User: What kind of surface does this 86-residue minibinder cover on its target, a GrpB family protein from Actinomycetota? These are the starting sequences.
Target: MRPPHFVWSQSIADRAAAAFREHERRIHACLPGVQIRHTGGSSVPGVLTSGDVDLQVSVHEAAFARARDALSELYEPLYREAWPEDAAYFAARDSDPAVEVALTVVGTLDDWHHGEVWDRIAADPKLIEDYNALKRSHEGVSEAAYDAAKREFFFTRFPPQAAPKARKRK
Starting binder: GALTPMARKQIIAVAKGEPRELSPLDLLSLVKEYMRNREALKEIAEILKEYPNPRGARRIKRVAEYLAKEEGVELPEELKEVFEKV

Backbone model:
Amino acid sequence: MRPPHFVWSQSIADRAAAAFREHERRIHACLPGVQIRHTGGSSVPGVLTSGDVDLQVSVHEAAFARARDALSELYEPLYREAWPEDAAYFAARDSDPAVEVALTVVGTLDDWHHGEVWDRIAADPKLIEDYNALKRSHEGVSEAAYDAAKREFFFTRFPPQAAPKARKRK
Amino acid sequence: GALTPMARKQIIAVAKGEPRELSPLDLLSLVKEYMRNREALKEIAEILKEYPNPRGARRIKRVAEYLAKEEGVELPEELKEVFEKV
């Protein structure tokens, strides 16, 4: 992972939007009509971000395997050994800015993580302030320390009981 | 203990299969942090014995075995024994 270095999301907004539109086009070419959204830190004005563009592709359960196979042809798998059975993660490493794609099934934990959690952050100036403070305190610090702090932030602010909308897979 | 209190809570959440467990990146980074800490890995084995949910255990097993291979680390016998039952 790159060393933690952060920029304001609005400072890269045009490049992020262009990357989103290009990858939306590529994904729709093989998966017409799937829901795609810009998520993560680069999607929220006023958030410090590493500059990556995060896309969430949302599908219903019946379409998951086909979508996963299609995205596997477009992108490299990311974190494959840690995938739950209802989500898949990909990287477009030749993209500038870098693009990561999360394929999620509607109503699952990963869907909630990439969707509603980011809606809540975007709507809450205090969460934005706290998240930015975390990032400032880790600028140029070890990647491992930043990963642990970020994991703790999301784990404590969005605890298991706060996810009643996540649907358990059967 | 060898796991920090927060890391312990996070491992327990995954082991129990709780609705808001860790994302793939979070689980990888958490287990990677402790791959060279044999006492922490033994604590993970005890957690999996205490919370024997097969989904959580399989997820932790896949990540730990992957990282052990990638880093050339031998997992403690206590953890291997738990993983054999999953």
């Amino acid at each position: 992972m790159r060393p933690p270095h952060f920029v304001w999301s609005q400072s890269i907004a045009d490049r992020a939007a262009a990357a989103f539109r290009e990858h939306e086009r590529r994904i729709h070419a093989c998966l017409p009509g799937v829901q795609i959204r810009h998520t993560g830190g680069s999607s929220v004005p006023g958030v410090l971000t590493s500059g990556d563009v995060d896309l969430q592709v949302s599908v219903h359960e019946a379409a998951f395997a086909r979508a996963r196979d299609a995205l596997s042809e477009l992108y490299e798998p990311l974190y494959r050994e840690a995938w739950p059975e209802d989500a898949a993660y990909f990287a477009a490493r030749d993209s500038d800015p870098a693009v990561e794609v999360a394929l999620t099934v509607v109503g699952t934990l990963d869907d909630w993580h990439h969707g509603e959690v980011w809606d809540r952050i975007a709507a809450d100036p205090k969460l934005i302030e706290d998240y930015n403070a975390l990032k400032r305190s880790h600028e140029g610090v070890s990647e491992a320390a930043y990963d642990a702090a970020k994991r703790e932030f999301f784990f404590t602010r969005f605890p298991p009981q706060a996810a009643p909308k996540a649907r358990k897979r059967k | 203990g060898a796991l920090t209190p927060m890391a312990r809570k996070q491992i327990i959440a995954v082991a129990k299969g709780e609705p808001r467990e860790l994302s793939p990146l979070d689980l990888l980074s958490l287990v990677k942090e402790y791959m060279r800490n044999r006492e922490a890995l033994k604590e993970i084995a005890e957690i999996l014995k205490e919370y024997p949910n097969p989904r959580g255990a399989r997820r932790i097993k896949r990540v730990a075995e992957y990282l052990a291979k990638e880093e050339g680390v031998e997992l403690p016998e206590e953890l291997k024994e738990v993983f054999e039952k999953v």

Reply: It covers a mixed surface. One side is aromatic and nonpolar, with target residues Tyr79, Ala82, Trp83 and Tyr89, and acidic Glu81 and Glu85 lie close by. The other side centers on target Arg151 and Phe155. Binder helix 1 lies on Phe155, helix 2 runs between the two sides, and helix 4 sits along Glu81 to Glu85. Structures and binding effects alike are computed by a model here, not measured. Each step is compared with the incumbent, the best design so far.

User: The first step pairs Glu18→Ser with Tyr66→Ile. What happens?

Reply: The pair comes out behind in the prediction, so the incumbent stays. Glu18, in the loop after helix 1, only grazes target Leu109, and Ser18 has no lasting contact. On helix 4, Tyr66 lies against target Glu81, and so does Ile66. Pro24 loses Tyr79, while Arg62 gains a hydrogen bond to the backbone of Glu81. Ile66 lacks the aromatic ring and hydroxyl of tyrosine, which may matter, but the two substitutions can't be separated.

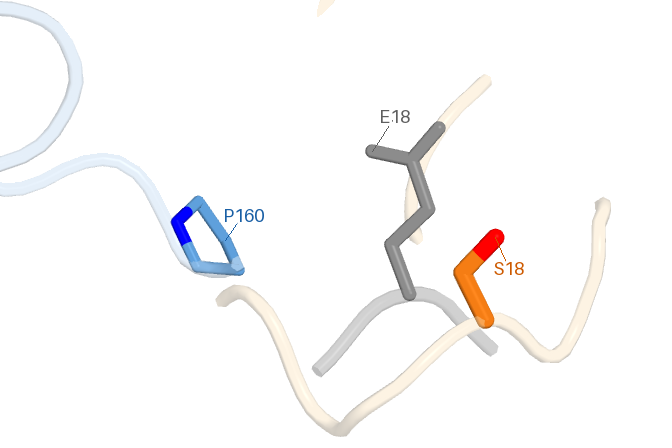
Glu18→Ser near target Pro160, with the old side chain gray, the new one orange and the target blue. Dashes in these pictures mark polar contacts in a single prediction; some don't hold up in repeat predictions, and the text doesn't count them.

User: Next, from the same incumbent: Glu18→Thr with Pro24→Lys?

Reply: This step is predicted to weaken binding, and the incumbent is kept. Pro24, at the start of helix 2, touches target Tyr79, Ala82, Trp83 and Tyr89; Lys24 holds none of them. Thr18 also has no lasting contact. The pose shifts: Gln10 and Leu22 lose Arg151, though Arg62 gains a salt bridge with Glu85. A likely factor is that a charged lysine suits this largely nonpolar, aromatic patch poorly.

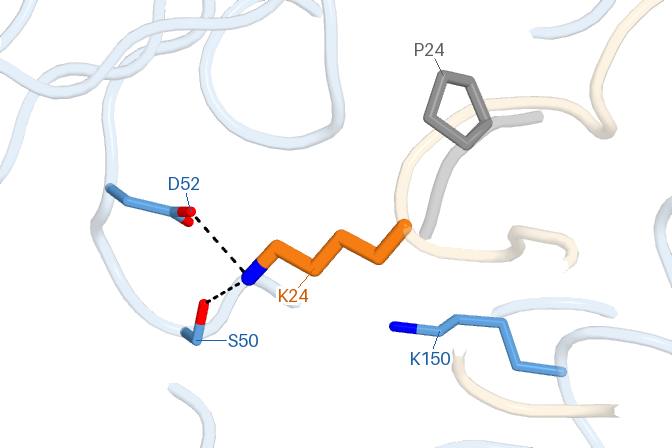
Pro24→Lys, with target Ser50, Asp52 and Lys150.

User: What about Arg20→Ser, in the loop before helix 2?

Reply: Predicted affinity is essentially unchanged, and the incumbent stays. Arg20 just brushes target Leu109 and Pro160, whereas Ser20 rests on Leu109 and Asp110. Presumably little is lost because the arginine is making no firm contact in this pose.

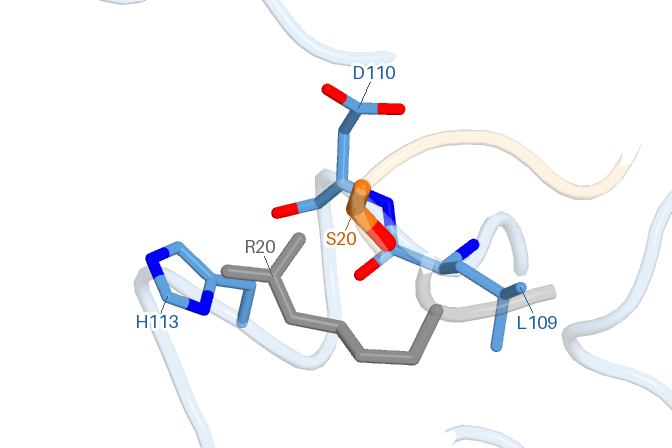
Arg20→Ser, with target Leu109, Asp110 and His113.

User: And Arg62→Lys on helix 4?

Reply: It comes out level with the incumbent, which is retained. The Arg62 side chain hydrogen-bonds to the backbone of target Trp83. Lys62 gives that up and lies against Glu81 instead. Both side chains are positively charged, which probably suits this acidic neighborhood.

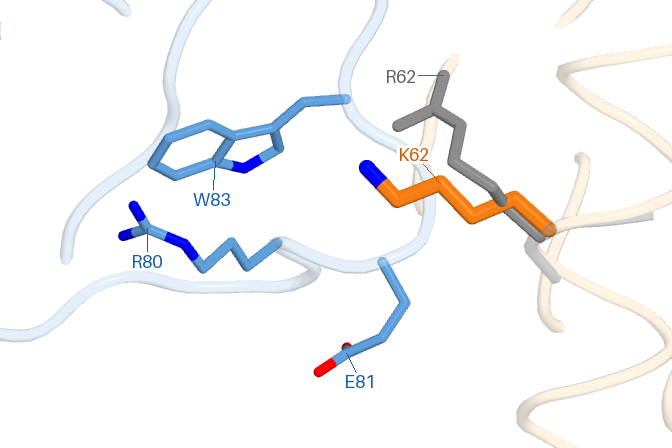
Arg62→Lys, with target Arg80, Glu81 and Trp83.

User: Now two together, Leu30→Arg on helix 2 and Val63→Tyr on helix 4?

Reply: The pair underperforms by a wide margin in silico, and the incumbent stands. Leu30 sits against target Arg151 and Val63 against Ala82. The model gives no trustworthy placement for the new version, so its contacts can't be read. Arg30 would bring a second positive charge towards Arg151, one possible cause, but the step doesn't isolate it.

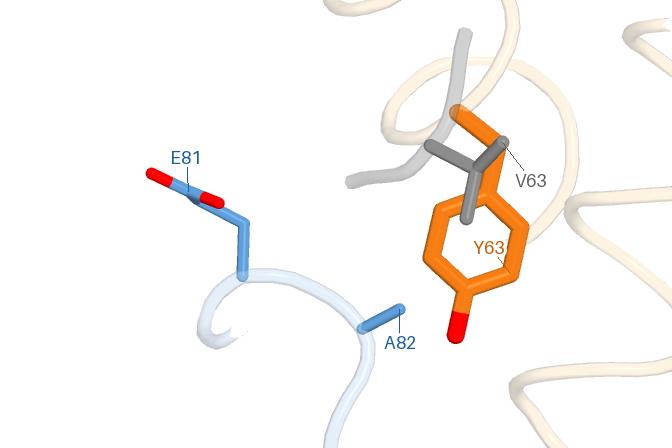
Val63→Tyr, with target Glu81 and Ala82.

User: Pro19→Leu, in the loop?

Reply: No real change is predicted, so the incumbent carries on. Pro19 touches target Pro160; Leu19 leaves it and merely skims Arg169. The Arg62 hydrogen bond moves from the backbone of Trp83 to that of Arg80. The Pro160 contact is probably a minor one in this pose.

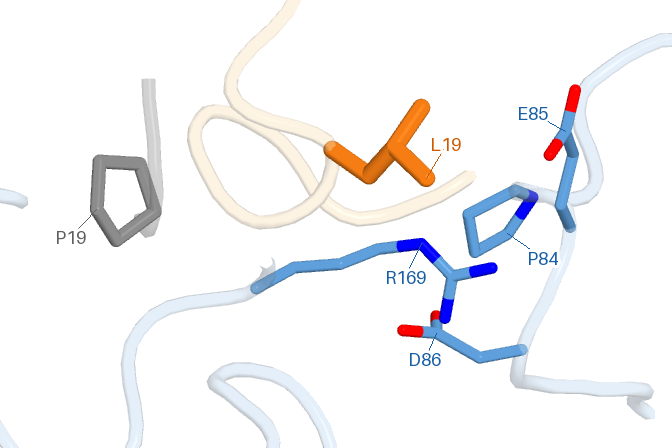
Pro19→Leu, with target Pro84, Glu85, Asp86 and Arg169.

User: Then Leu25→Pro, near the start of helix 2?

Reply: Leu25→Pro comes out ahead in the prediction and becomes the new incumbent. Leu25 lies against target Tyr79, and Pro25 does the same. With no other contact change recorded, the contacts don't explain the gain.

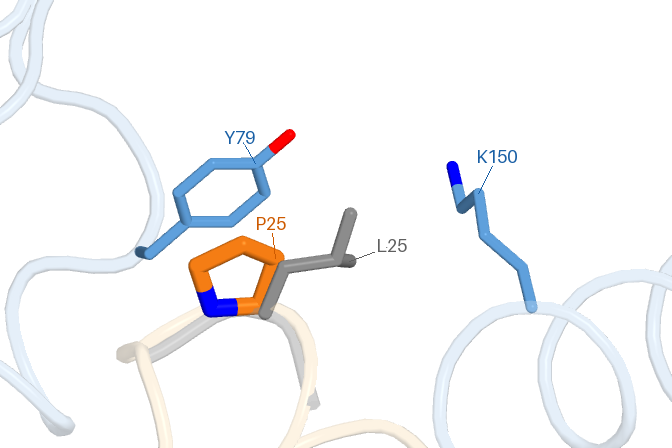
Leu25→Pro, with target Tyr79 and Lys150.

User: From the current incumbent, Arg62→Tyr plus Val63→Leu?

Reply: Predicted affinity decreases sharply, and the incumbent is unchanged. Arg62 now hydrogen-bonds to the backbone of target Arg80 and lies on Glu81; Tyr62 only grazes Glu81. Leu63 keeps Val63's contact with Ala82 and adds Glu81, while Leu28 loses Ala82. Losing the positive charge beside Glu81 is a plausible cause, since Lys62 held level, but Leu63 can't be ruled out.

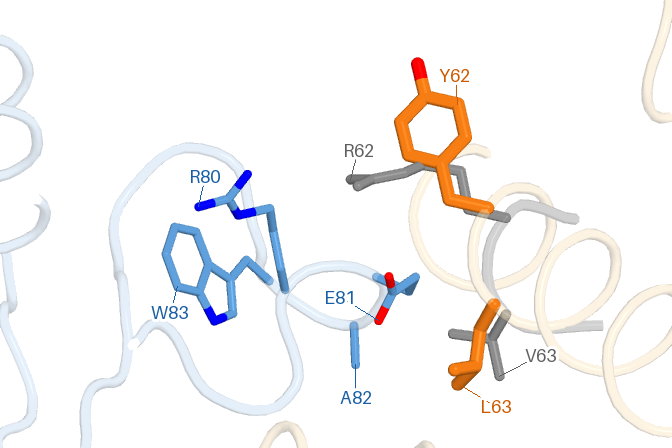
Arg62→Tyr and Val63→Leu, with target Arg80, Glu81, Ala82 and Trp83.

User: Arg20→Val together with Arg59→Phe?

Reply: This pair is predicted to weaken binding greatly; the incumbent remains. In this incumbent, Arg20 touches target Pro84 and forms a salt bridge with Asp110. Val20 has only a hydrogen bond from its own backbone to Arg169. On helix 4, the Arg59 side chain hydrogen-bonds to the backbone of Ala82, while Phe59 lies on Glu81 and Ala82. Gln10 also loses Arg151, and Met6 loses Glu152. Uncharged valine can't pair with Asp110, which may contribute, but the shares of the two substitutions are unknown.

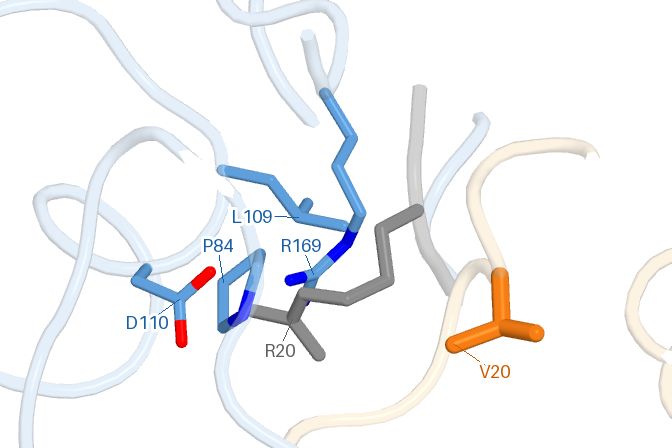
Arg20→Val, with target Pro84, Leu109, Asp110 and Arg169.

User: Glu21→Phe in the loop, with Val63→Tyr again?

Reply: The outcome is a tie in the prediction, and the incumbent stays. Glu21 touches target Pro160; Phe21 reaches Trp112, His113, Val117, Phe154 and Phe158. Tyr63 keeps Val63's contact with Ala82. The pose shifts, and Gln10 loses both its hydrogen bond and its packing with Arg151. New aromatic contact may be offset by that loss. Tyr63 looks tolerable here, though Phe21 could be masking a cost.

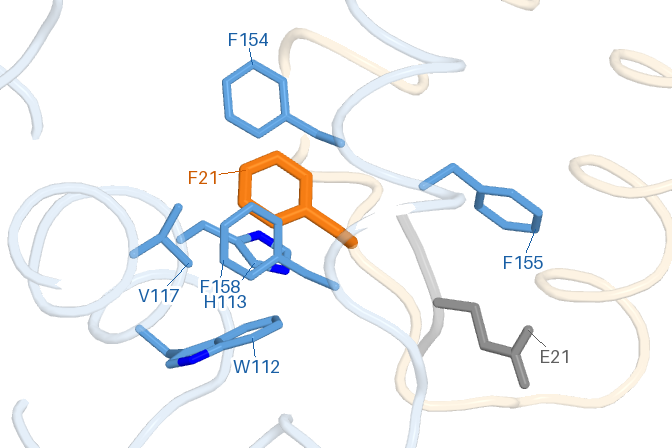
Glu21→Phe, with target Trp112, His113, Val117, Phe154, Phe155 and Phe158.

User: Leu27→Phe on helix 2, with Arg62→Ala?

Reply: It falls far behind in the prediction, leaving the incumbent in place. Leu27 grazes target Ala82, and Phe27 settles on it more firmly. Ala62, however, loses Arg62's hydrogen bond to the Arg80 backbone and only skims Glu81. Gln10 loses its hydrogen bond to Arg151 as well. Alanine is short and uncharged, a probable handicap at 62, although Phe27 may share the blame.

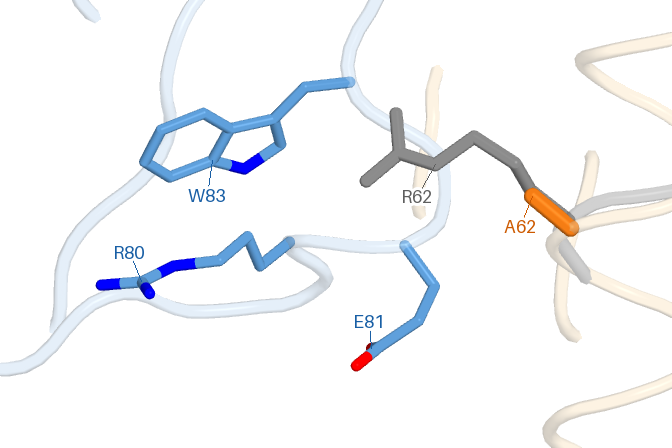
Arg62→Ala, with target Arg80, Glu81 and Trp83.

User: Ser23→Tyr and Pro24→Phe, side by side where the loop meets helix 2?

Reply: The pair outperforms the incumbent in silico and replaces it. Ser23 has no lasting contact; Tyr23 lies on target Leu109, Asp110 and His113 and hydrogen-bonds to His113. Phe24 keeps Pro24's contacts with Tyr79, Ala82, Trp83, Pro84 and Tyr89, and its backbone hydrogen-bonds to Asp110. The pose shifts, bringing Arg20 onto Phe155 and Pro160 but costing Arg59 its hydrogen bond to the Ala82 backbone. Two aromatic side chains plausibly suit this surface, though the step doesn't show how much each adds.

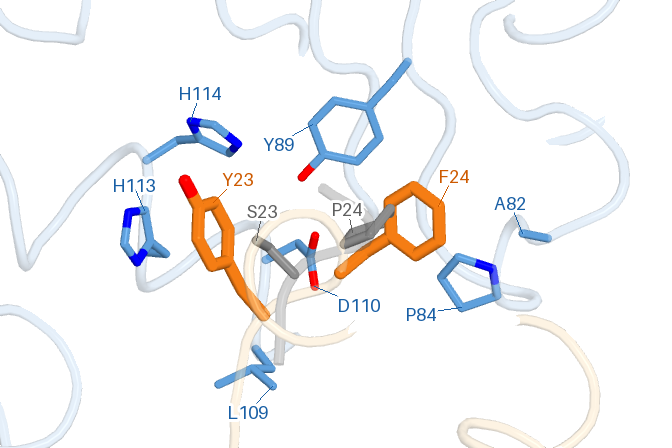
Ser23→Tyr and Pro24→Phe, with target Ala82, Pro84, Tyr89, Leu109, Asp110, His113 and His114.

User: Now Phe24→Gly, alone?

Reply: Predicted affinity drops heavily, and the incumbent holds. Gly24 keeps the backbone hydrogen bond to target Asp110 but loses every side-chain contact, from Tyr79 to Tyr89. The pose shifts too: Tyr23 gains His114, while Ala13 loses Phe155 and Pro19 loses Pro160. As the only substitution, it suggests that the backbone bond can't make up for the missing aromatic side chain.

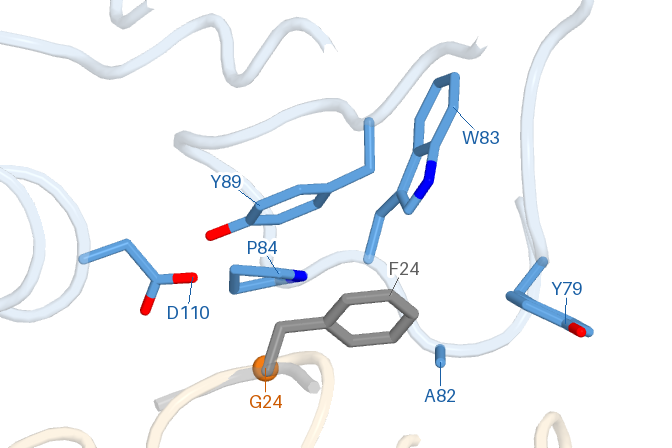
Phe24→Gly, with target Tyr79, Ala82, Trp83, Pro84, Tyr89 and Asp110.

User: Pro25→Tyr?

Reply: Tyr25 comes out behind in the prediction, so Pro25 stays in the incumbent. Pro25 touches target Tyr89, and Tyr25 touches both Tyr79 and Tyr89. Elsewhere, Met6 loses Thr156, Ala13 loses Phe155 and Pro19 loses Pro160, while Arg55 comes near the like-charged Arg169. The bulkier side chain may gain locally at the expense of the rest.

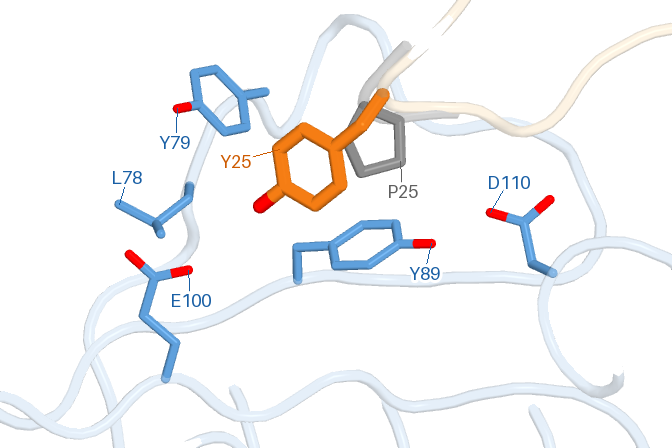
Pro25→Tyr, with target Leu78, Tyr79, Tyr89, Glu100 and Asp110.

User: And Leu22→Ile, in the loop?

Reply: This one is predicted to weaken binding, and the incumbent is kept. Leu22 rests on target Arg151 and Phe155; Ile22 leaves both and only brushes Leu109, Asp110 and Pro160. Met6, Pro19 and Arg20 each lose a contact as well. Both side chains are nonpolar and equal in size, so the difference probably lies in their shape.

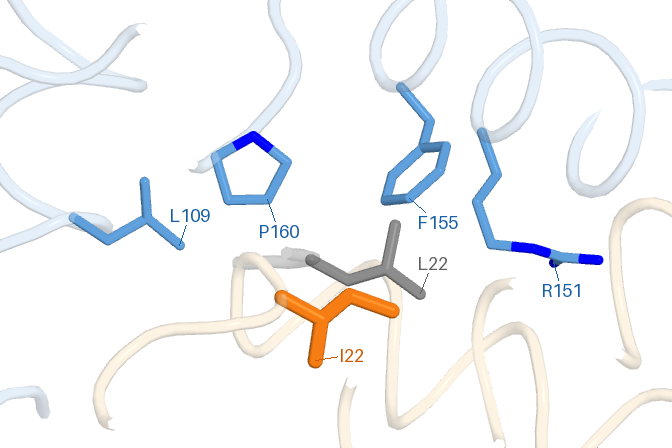
Leu22→Ile, with target Leu109, Arg151, Phe155 and Pro160.

User: Which design is the overall best, then?

Reply: It is the incumbent carrying Ser23→Tyr, Pro24→Phe and Leu25→Pro, predicted to bind far better than the start.
Final binder: GALTPMARKQIIAVAKGEPRELYFPDLLSLVKEYMRNREALKEIAEILKEYPNPRGARRIKRVAEYLAKEEGVELPEELKEVFEKV

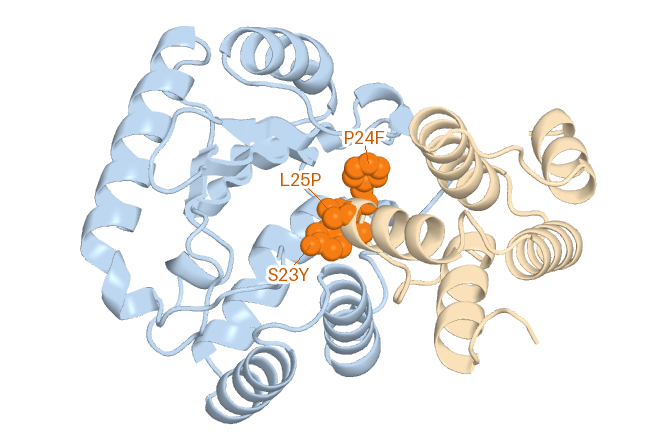
The whole final complex, with the target pale blue, the binder pale orange and the side chains that differ from the start shown as orange spheres.

User: So what does this target want from a binder?

Reply: The predictions favor an aromatic side chain at 24, against target Tyr79, Ala82, Trp83 and Tyr89; lysine and glycine there both go with losses, and only glycine is tested alone. Tyr23 beside His113 looks helpful, but it is never separated from Phe24. At 25, compact proline is favored over leucine and tyrosine, for reasons the contacts leave open.

At 22, leucine is preferred to isoleucine against Arg151 and Phe155. Around Arg151, the final model also keeps Gln10, Ser29 and Glu33, the last through a salt bridge. Adding positive charge at 30 is best avoided, though that warning comes from a paired step.

At 62, a positive charge near Glu81 and Glu85 seems worth keeping: lysine ties with arginine, while tyrosine and alanine appear only in pairs that fall far behind. Position 20 depends on its surroundings, as serine is tolerated in the starting design but valine appears in a poor pair. More contact at one position is no guarantee of a better prediction if the rest of the interface loosens.